# A nanobody against a Mesorhizobium baseplate protein J-like domain-containing protein

Target sequence, which may be one domain of the protein: MKTHFMLEVRGFNAGETDIRDRLARDPILAADPQLAYVYEAVYEAVYDNPDGLKYCAVLCIGHADRVPAGSEDNRRAEEEKAAQERADNARSWILEMVNDLAYSAGYSPQQDWPNVERAVAYQVGVGAASLATPPGTLSAGLKNRRVEIVIAGVNVDVIDTYDDQKFVLGV

Starting nanobody (VHH): QVQLVESGGGLVQAGGSLRLSCAASGFTVRDYVMAWYRQAPGKEREWVAAIFSRRGKTKYADSVKGRFTISRDNAKNTVYLQMNSLKPEDTAVYYCYVVVSGKYWGQGTQVTVSA

The two are predicted to dock like this:
């Protein structure tokens, strides 16, 4: 059965692009169990897959707030860079968490998943092309500077459990 | 903030039993994979057991299967390791371990099994 869910982490400060830093300054957010659903799903597809019939794909989408000052080219470049860095860091964070979870289960840590045919992870920054709210306030910036993580799978219990749900955390 | 505090270690004769406790705060144990590791003098840390989130599936190292049982009490936010039929080679400091948004270890509790 093909299913998916989405997790969105908001509340990055201007210039803050690493989800690890975002989580480190917010212990309540950092301990939210919905964050774990993403890397638990990847772990299931890679490590708890005795029949080889589980697959998942992760897409990390990085977003920026509209930059209000500077030349148009410089503003767009800044937005694109911040968004891409948020996406890159989100993917890297998921890989680290999957390795740490595997270590909890008695597996040796690895840099990449041991079977990329069972789980793939991609990232893309979209600059400020898809704002969560109209820009222009501090509050709007905290909502717009975010990462969206889309997880889709086949026969993955975590993904089936939360099918068609979107979790919005951080702001 | 995430904190893990182990207790229940001690000196026991071979064949005896101990129950270790790991009291957790800053997160809910049901929602995360919790593990026990141990480290004997002069050796690297060795994975012992894990209990998984939600449904509570368990896994064990081959050296402890049938003798050790990992469990949790969600109301007390505590994970346990029931250790039966203890052997001198089980002598180690036992650590509780969790991955929340980072890695966390407890301080460890000493288990000594005399012949």
């Amino acid at each position: 059965m093909k299913t998916h869910f989405m997790l969105e982490v908001r509340g990055f400060n201007a210039g803050e692009t690493d989800i690890r830093d975002r989580l480190a300054r917010d212990p309540i957010l950092a301990a939210d169990p919905q964050l774990a659903y993403v890397y638990e799903a990847v772990y299931e597809a890679v490590y708890d897959n005795p029949d080889g019939l589980k697959y998942c794909a992760v897409l990390c989408i990085g977003h920026a707030d509209r930059v209000p000052a500077g030349s148009e080219d410089n503003r767009r470049a800044e937005e694109e860079k911040a968004a891409q860095e948020r996406a890159d860091n989100a993917r890297s964070w998921i890989l680290e968490m999957v390795n740490d979870l595997a270590y909890s289960a008695g597996y040796s840590p690895q840099q990449d998943w041991p079977n990329v045919e069972r789980a793939v992870a991609y990232q893309v920054g979209v600059g400020a092309a898809s704002l969560a709210t109209p820009p222009g306030t501090l509050s709007a910036g905290l909502k717009n500077r975010r990462v969206e993580i889309v997880i889709a799978g086949v026969n993955v219990d975590v993904i089936d459990t939360y099918d068609d749900q979107k979790f919005v955390l951080g702001v | 903030q995430v904190q893990l505090v182990e207790s229940g270690g001690g000196l026991v004769q071979a064949g005896g039993s101990l129950r270790l406790s790991c009291a957790a705060s800053g997160f809910t144990v049901r929602d995360y994979v919790m593990a026990w590791y141990r480290q004997a003098p002069g050796k690297e840390r060795e994975w012992v057991a894990a209990i998984f989130s939600r449904r509570g599936k368990t896994k064990y190292a081959d050296s402890v299967k049938g003798r050790f049982t990992i469990s949790r009490d969600n109301a007390k936010n505590t994970v346990y390791l029931q250790m039966n039929s203890l052997k001198p080679e089980d002598t180690a400091v036992y650590y509780c371990y969790v991955v929340v948004s980072g890695k966390y270890w407890g301080q460890g509790t000493q288990v000594t099994v005399s012949a």

The site on this baseplate protein J-like domain-containing protein is mostly helical, formed chiefly by target residues from R20 to Y43 and from W93 to Y107. Numbering runs sequentially along each chain, without an antibody scheme. All structures and binding outcomes here are predictions, not measurements.

Each step mutates the baseline, meaning the best binder so far, and is compared with it.

## CDR3 and the target helices

Step 1. How would S101G change the binder's engagement with the target?

Result: It weakens predicted engagement, so the baseline stays. Binder S101 rests against target A30 and hydrogen-bonds to its backbone, whereas glycine only grazes target A30, Y39 and M97. Binder V100 also loses its backbone hydrogen bond to target Y39, and binder R55 its salt bridge to target D157. A side chain here probably helps seat the loop.

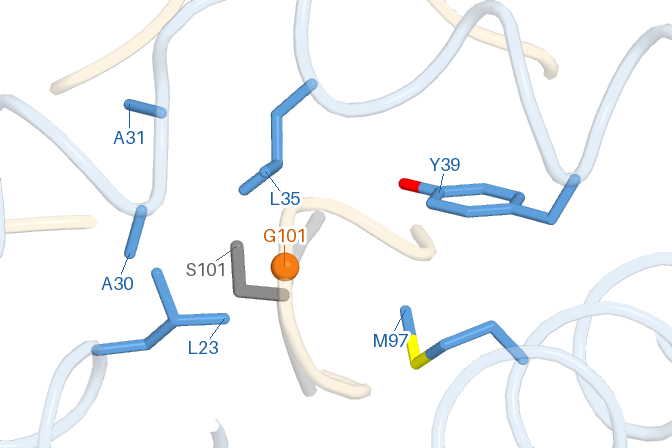
S101G near target A30, Y39 and M97, with the old side chain gray, the new one orange and target residues blue. Throughout, dashed lines are the polar contacts of just the one model drawn; the description keeps to bonds found in a majority of the models.

Step 2. Can K103E be regarded as beneficial for engagement of the target?

Result: No, it is predicted to be highly detrimental and is dropped. Binder K103 lies against target D100, and the glutamate variant cannot be placed with confidence. Repulsion between two neighboring carboxylates is a plausible cause.

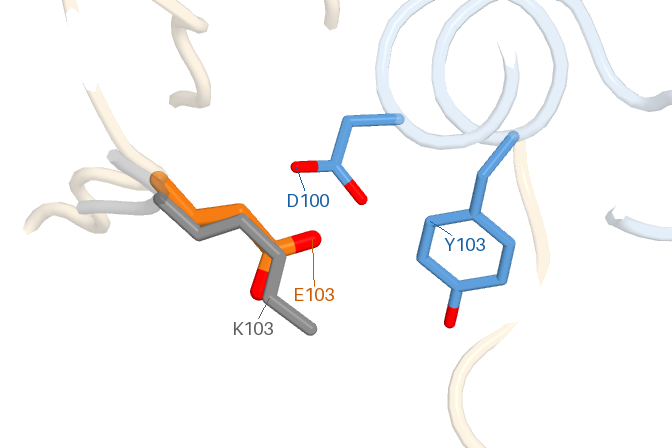
K103E beside target D100 and Y103.

Step 3. Suppose someone swapped in Y97S. Would that be an upgrade for binding?

Result: No, a large predicted downgrade, so tyrosine stays. Binder Y97 lies across target Y103 and S104, while serine hardly reaches S104. Binder Y37 and W47 gain contacts with target S104, but binder W105 parts from target Y103 and binder R54 loses its salt bridge to target E40. The ring seems to fill space that serine cannot.

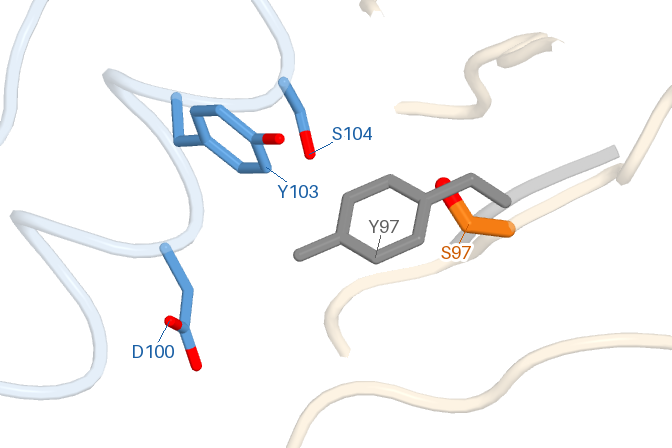
Y97S beside target D100, Y103 and S104.

## CDR1 and the target around A31

Step 4. How would Y32T change engagement?

Result: It greatly weakens predicted engagement and is discarded. Binder Y32 hydrogen-bonds to the backbone of target A31 and D32 and leans on target A36. The variant has no reliable modelled position, but threonine is presumably too short to deliver its hydroxyl to the same spot.

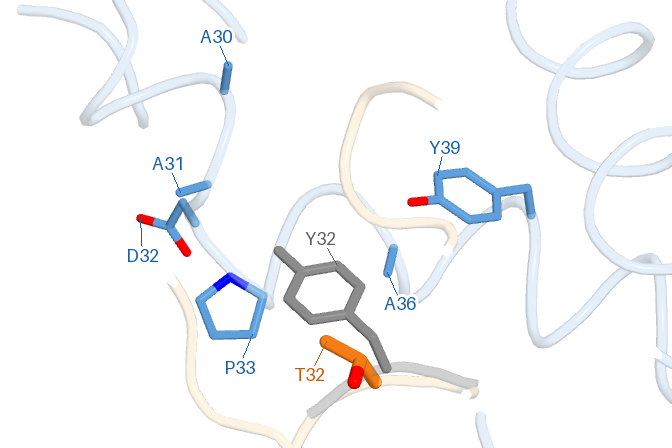
Y32T near target A31, D32 and A36.

Step 5. Can Y32W be regarded as beneficial?

Result: No, it is predicted to be detrimental, and tyrosine remains. Tryptophan contacts target A31, L35, A36 and Y39 but gives up both of tyrosine's hydrogen bonds. The backbone bond from binder V100 to target Y39 also goes. The penalty is smaller than with threonine, suggesting that aromatic bulk does part of tyrosine's job.

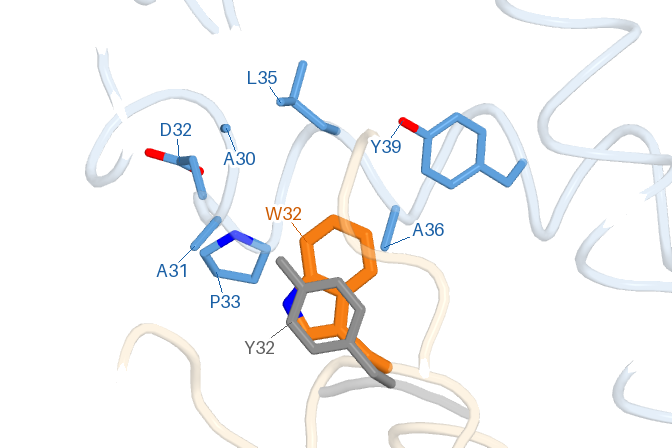
Y32W among target A31, L35, A36 and Y39.

## The basic residues of CDR2

Step 6. Suppose someone swapped in K59T. Would that be an upgrade?

Result: No, a steep downgrade in predicted binding, so lysine is kept. Binder K59 donates a hydrogen bond to the backbone of target A105, at the end of a helix. With threonine, no confident complex emerges. Free carbonyls at a helix end suit a positive amine, and threonine probably lacks both the reach and the charge required.

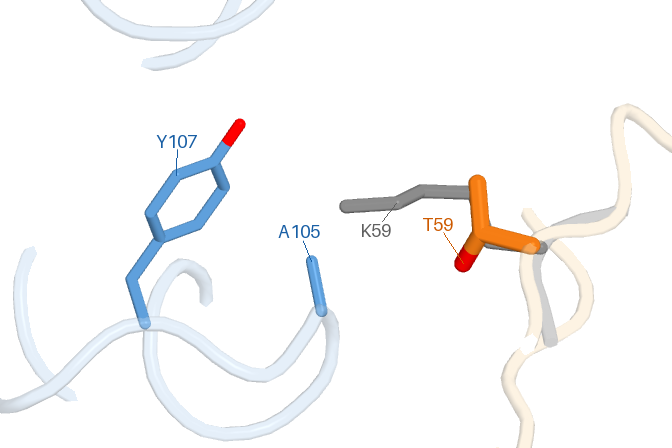
K59T near target A105 and Y107.

Step 7. How would R55K change engagement?

Result: It strengthens predicted engagement and enters the baseline. Arginine and lysine both form a salt bridge with target D157, while binder V100 loses its backbone hydrogen bond to target Y39. These contacts do not explain the gain.

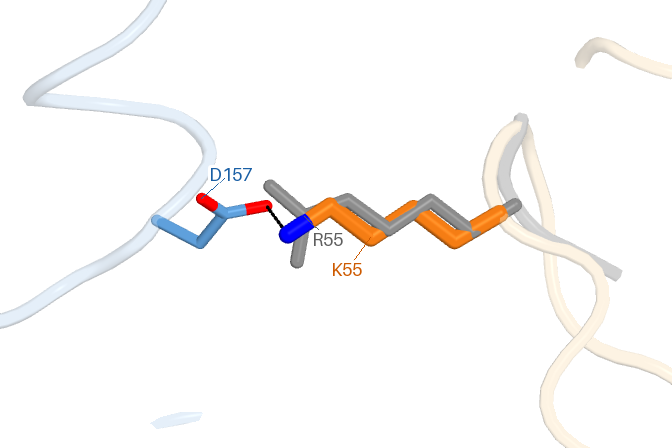
R55K beside target D157.

## Across the three loops

Step 8. Can D31V, in CDR1, be regarded as beneficial?

Result: No, it is computed to be detrimental, and aspartate stays. Either side chain sits against target P33. Binder Y32 gains contact with that proline, while binder R54 loses contact with target Y37. The cause is unclear, although added hydrophobicity appears to offer no advantage here.

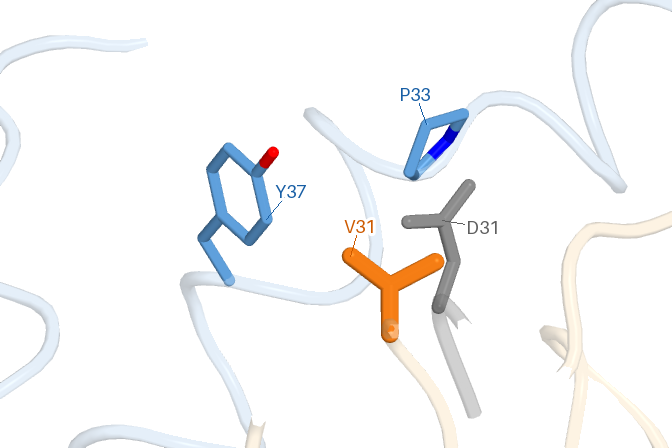
D31V near target P33 and Y37.

Step 9. Suppose someone swapped S101Y into CDR3. Would that be an upgrade?

Result: No, a large predicted downgrade, and it is dropped. Tyrosine reaches target L23, A24 and A30, and the backbones of binder Y101 and V100 bond to target Y39. However, serine's hydrogen bond to target A30 disappears, and binder Y32 trades its bond to target A31 for contact with target Y39. The bulky ring may gain surface by disturbing its neighbors.

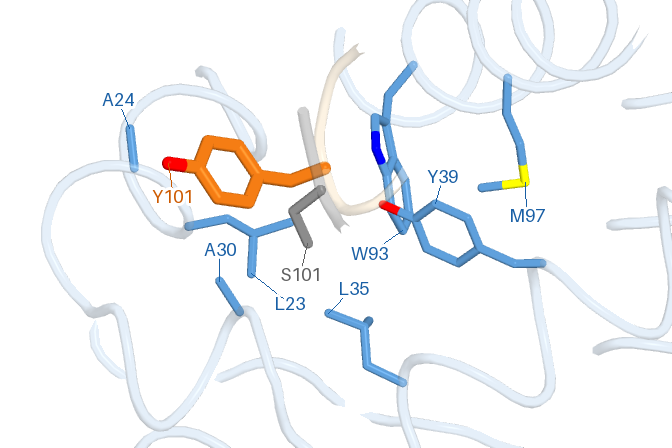
S101Y among target L23, A24, A30 and Y39.

Step 10. How would D31W in CDR1 and F52L in CDR2 together change engagement?

Result: They sharply weaken predicted engagement, and neither is kept. Tryptophan meets target P33 as aspartate does. Binder F52 fits against target Y43 and A105, which leucine only brushes. Binder K59 loses its bond to target A105, and binder R54 shifts from target Y37 to D157 and V158. Lost aromatic packing may matter, but the two mutations' effects cannot be separated.

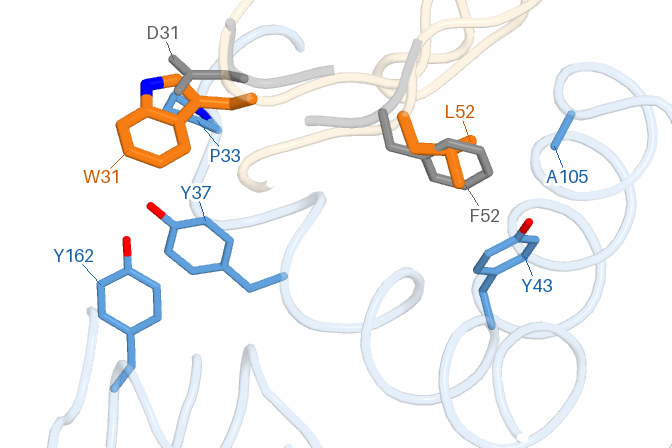
D31W and F52L with target P33, Y43 and A105.

Step 11. Can K55G, in CDR2, be regarded as beneficial?

Result: No, it is predicted to be detrimental, so lysine remains. The salt bridge to target D157 gives way to no lasting contact, and binder R54 leaves target Y37. Lost charge or a more flexible loop could account for the decline.

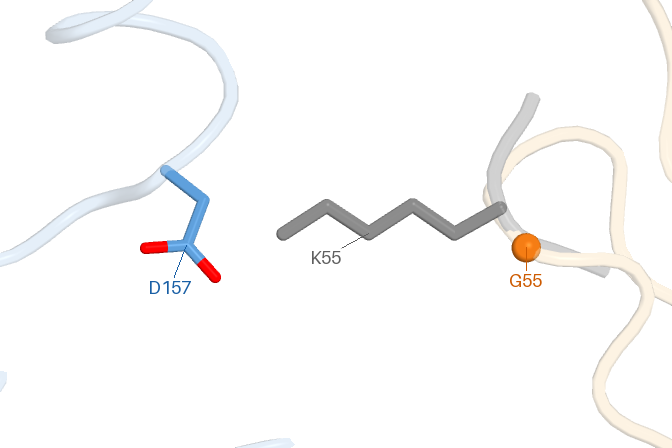
K55G beside target D157.

Step 12. Suppose someone swapped Y32V into CDR1. Would that be an upgrade?

Result: No, a severe predicted downgrade, and the baseline holds. Here binder Y32 bonds to the backbone of target A31 and touches target A36, whereas valine makes no consistent contact. Like threonine, this short, branched residue seems unable to span the gap.

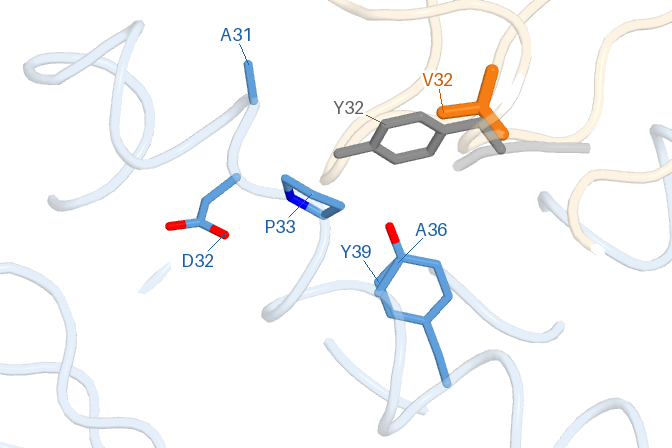
Y32V near target A31, D32 and A36.

Step 13. How would S53F in CDR2, paired with S101G in CDR3, change engagement?

Result: The pair weakens predicted engagement and is discarded. Binder position 53 exchanges a hydrogen bond to target E40 for packing against target Y39, E40 and Y43. Position 101 loses its hold on target A30 and bonds through its backbone to target Y39. Binder Y32 also meets target Y39 and loses its bond to target A31. S101G is unfavorable alone in step 1, so the effect of S53F remains uncertain.

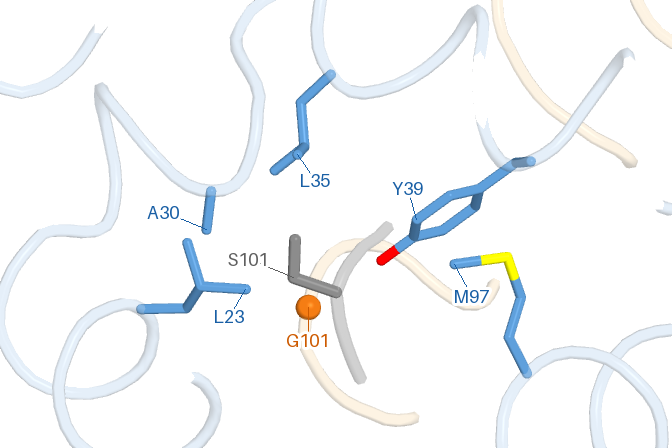
S101G near target A30, Y39 and M97.

Step 14. Can V33T in CDR1, paired with S101A in CDR3, be regarded as beneficial?

Result: Yes, the pair is predicted to be beneficial, and both join the baseline. Binder V33 touches target L101 and S104, while the similarly shaped threonine retains only L101. Alanine stays against target A30, losing serine's hydrogen bond but adding a backbone bond to target Y39. The serine hydroxyl thus looks dispensable in this setting, though neither mutation can be credited alone.

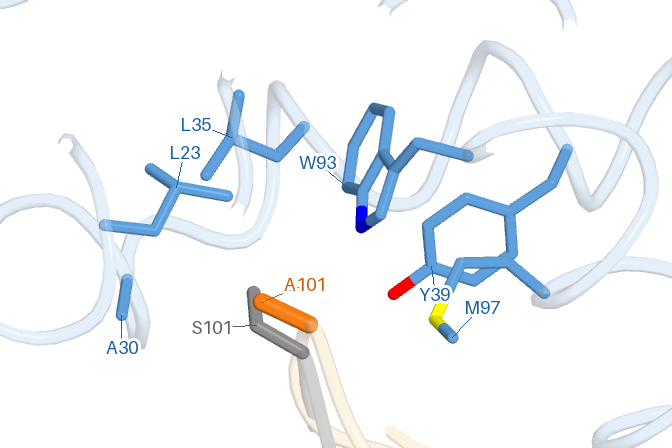
S101A near target L23, A30 and Y39.

## CDR3 and its surroundings

Step 15. Suppose someone swapped in G102F. Would that be an upgrade?

Result: Yes, a predicted upgrade, and it is carried forward. Binder G102 merely skims target M97, while phenylalanine lies against target R20, L23 and A24. Binder A101 switches its backbone bond from target Y39 to W93, binder V100 bonds to target Y39, and binder K103 gains a salt bridge to target D100. The ring probably covers a largely nonpolar helical patch and helps settle the loop.

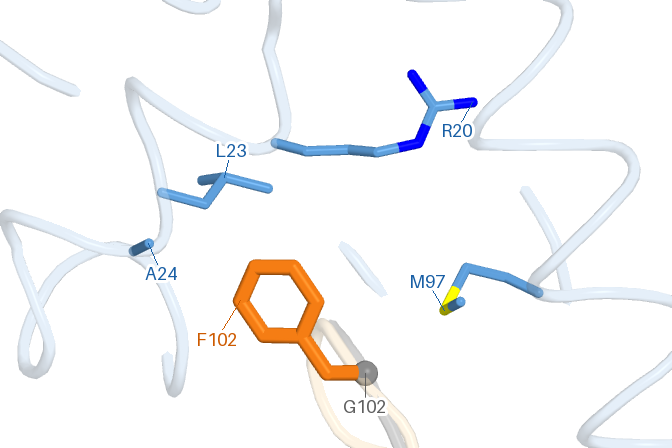
G102F with target R20, L23, A24 and M97.

Step 16. How would F27L in CDR1, combined with Y97S, change engagement?

Result: The combination greatly weakens predicted engagement and is dropped. In the baseline, binder F27 has only a glancing contact with target A31, while binder Y97 bonds to the backbone of target D100 and covers target Y103 and S104. The variant cannot be positioned reliably. Step 3 suggests that Y97S could suffice for the loss, leaving the role of F27L unknown.

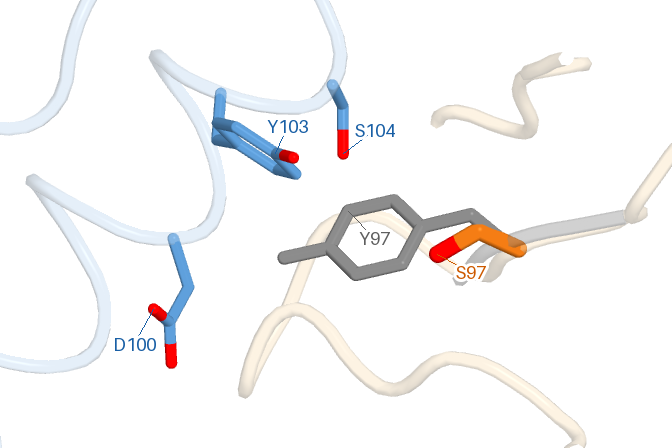
Y97S, with the variant laid onto the baseline's pose, beside target D100, Y103 and S104.

Step 17. Can Y97R be regarded as beneficial?

Result: No, it is predicted to be strongly detrimental, so tyrosine stays. Arginine forms a salt bridge with target D100 and a hydrogen bond to target S104, but the ring's packing against target Y103 and S104 is gone. Despite some new contacts nearby, binder V99 loses its packing against target Y39, and binder V100 its links to target A31 and Y39. Polar bonds apparently cannot replace the aromatic fit.

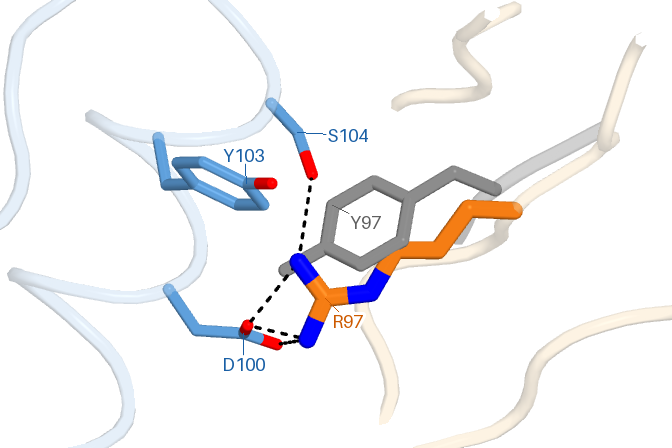
Y97R beside target D100, Y103 and S104.

Step 18. Suppose someone swapped in A101G and F102G. Would that be an upgrade?

Result: No, a predicted downgrade, and neither is adopted. Binder A101 contacts target L23 and A30 and bonds to target W93, while binder F102 covers target R20, L23 and A24. The glycines make only faint contacts, and binder V100 loses its bond to target Y39. Losing the ring gained in step 15 probably contributes, and extra flexibility may add to the cost.

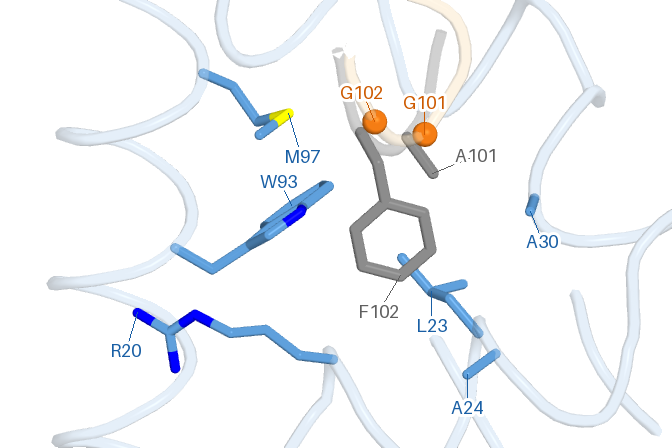
A101G and F102G with target R20, L23, A24, A30 and W93.

## The whole interface

The best design carries V33T, R55K, S101A and G102F, and its predicted binding is far better than that of the starting nanobody, with a confidently modelled interface.

Final sequence: QVQLVESGGGLVQAGGSLRLSCAASGFTVRDYTMAWYRQAPGKEREWVAAIFSRKGKTKYADSVKGRFTISRDNAKNTVYLQMNSLKPEDTAVYYCYVVVAFKYWGQGTQVTVSA

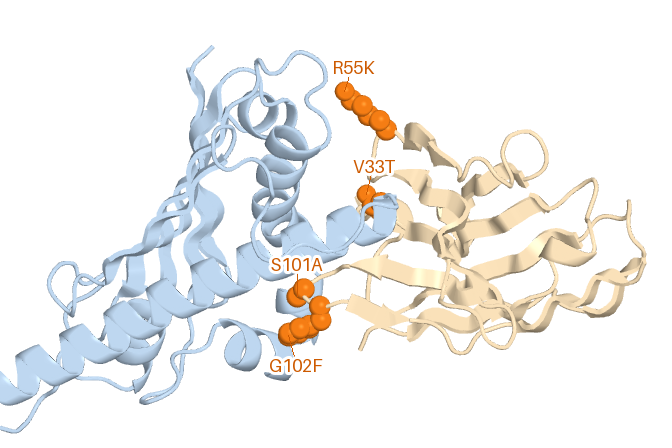
The final complex, with the target pale blue, the binder pale orange and the side chains changed by V33T, R55K, S101A and G102F as orange spheres.

The predictions favor aromatic side chains against this target's helices: binder Y97 on target Y103 and S104, binder F102 on target R20, L23 and A24, and binder Y32 on target A36 with a hydrogen bond to the backbone of target A31. Binder F52 may belong with them, although it is never changed alone. The binder's framework residues Y37, W47 and W105 add untested contacts around target Y103 to G106.

They also favor lysine at binder positions 59 and 103, facing the backbone of target A105 and the carboxylate of target D100, respectively. Lysine is preferred at binder position 55 too, though its salt bridge is not among the final contacts. Binder position 101 suits a small side chain, with alanine doing best when accompanied by T33.

The predictions argue against short side chains at binder positions 32, 59 and 97, an acid at 103, valine at 31, glycine at 55, and either glycine or tyrosine at 101. They also discourage tryptophan at 32 and arginine at 97, where new contacts appear not to repay the loss of a well-fitted tyrosine.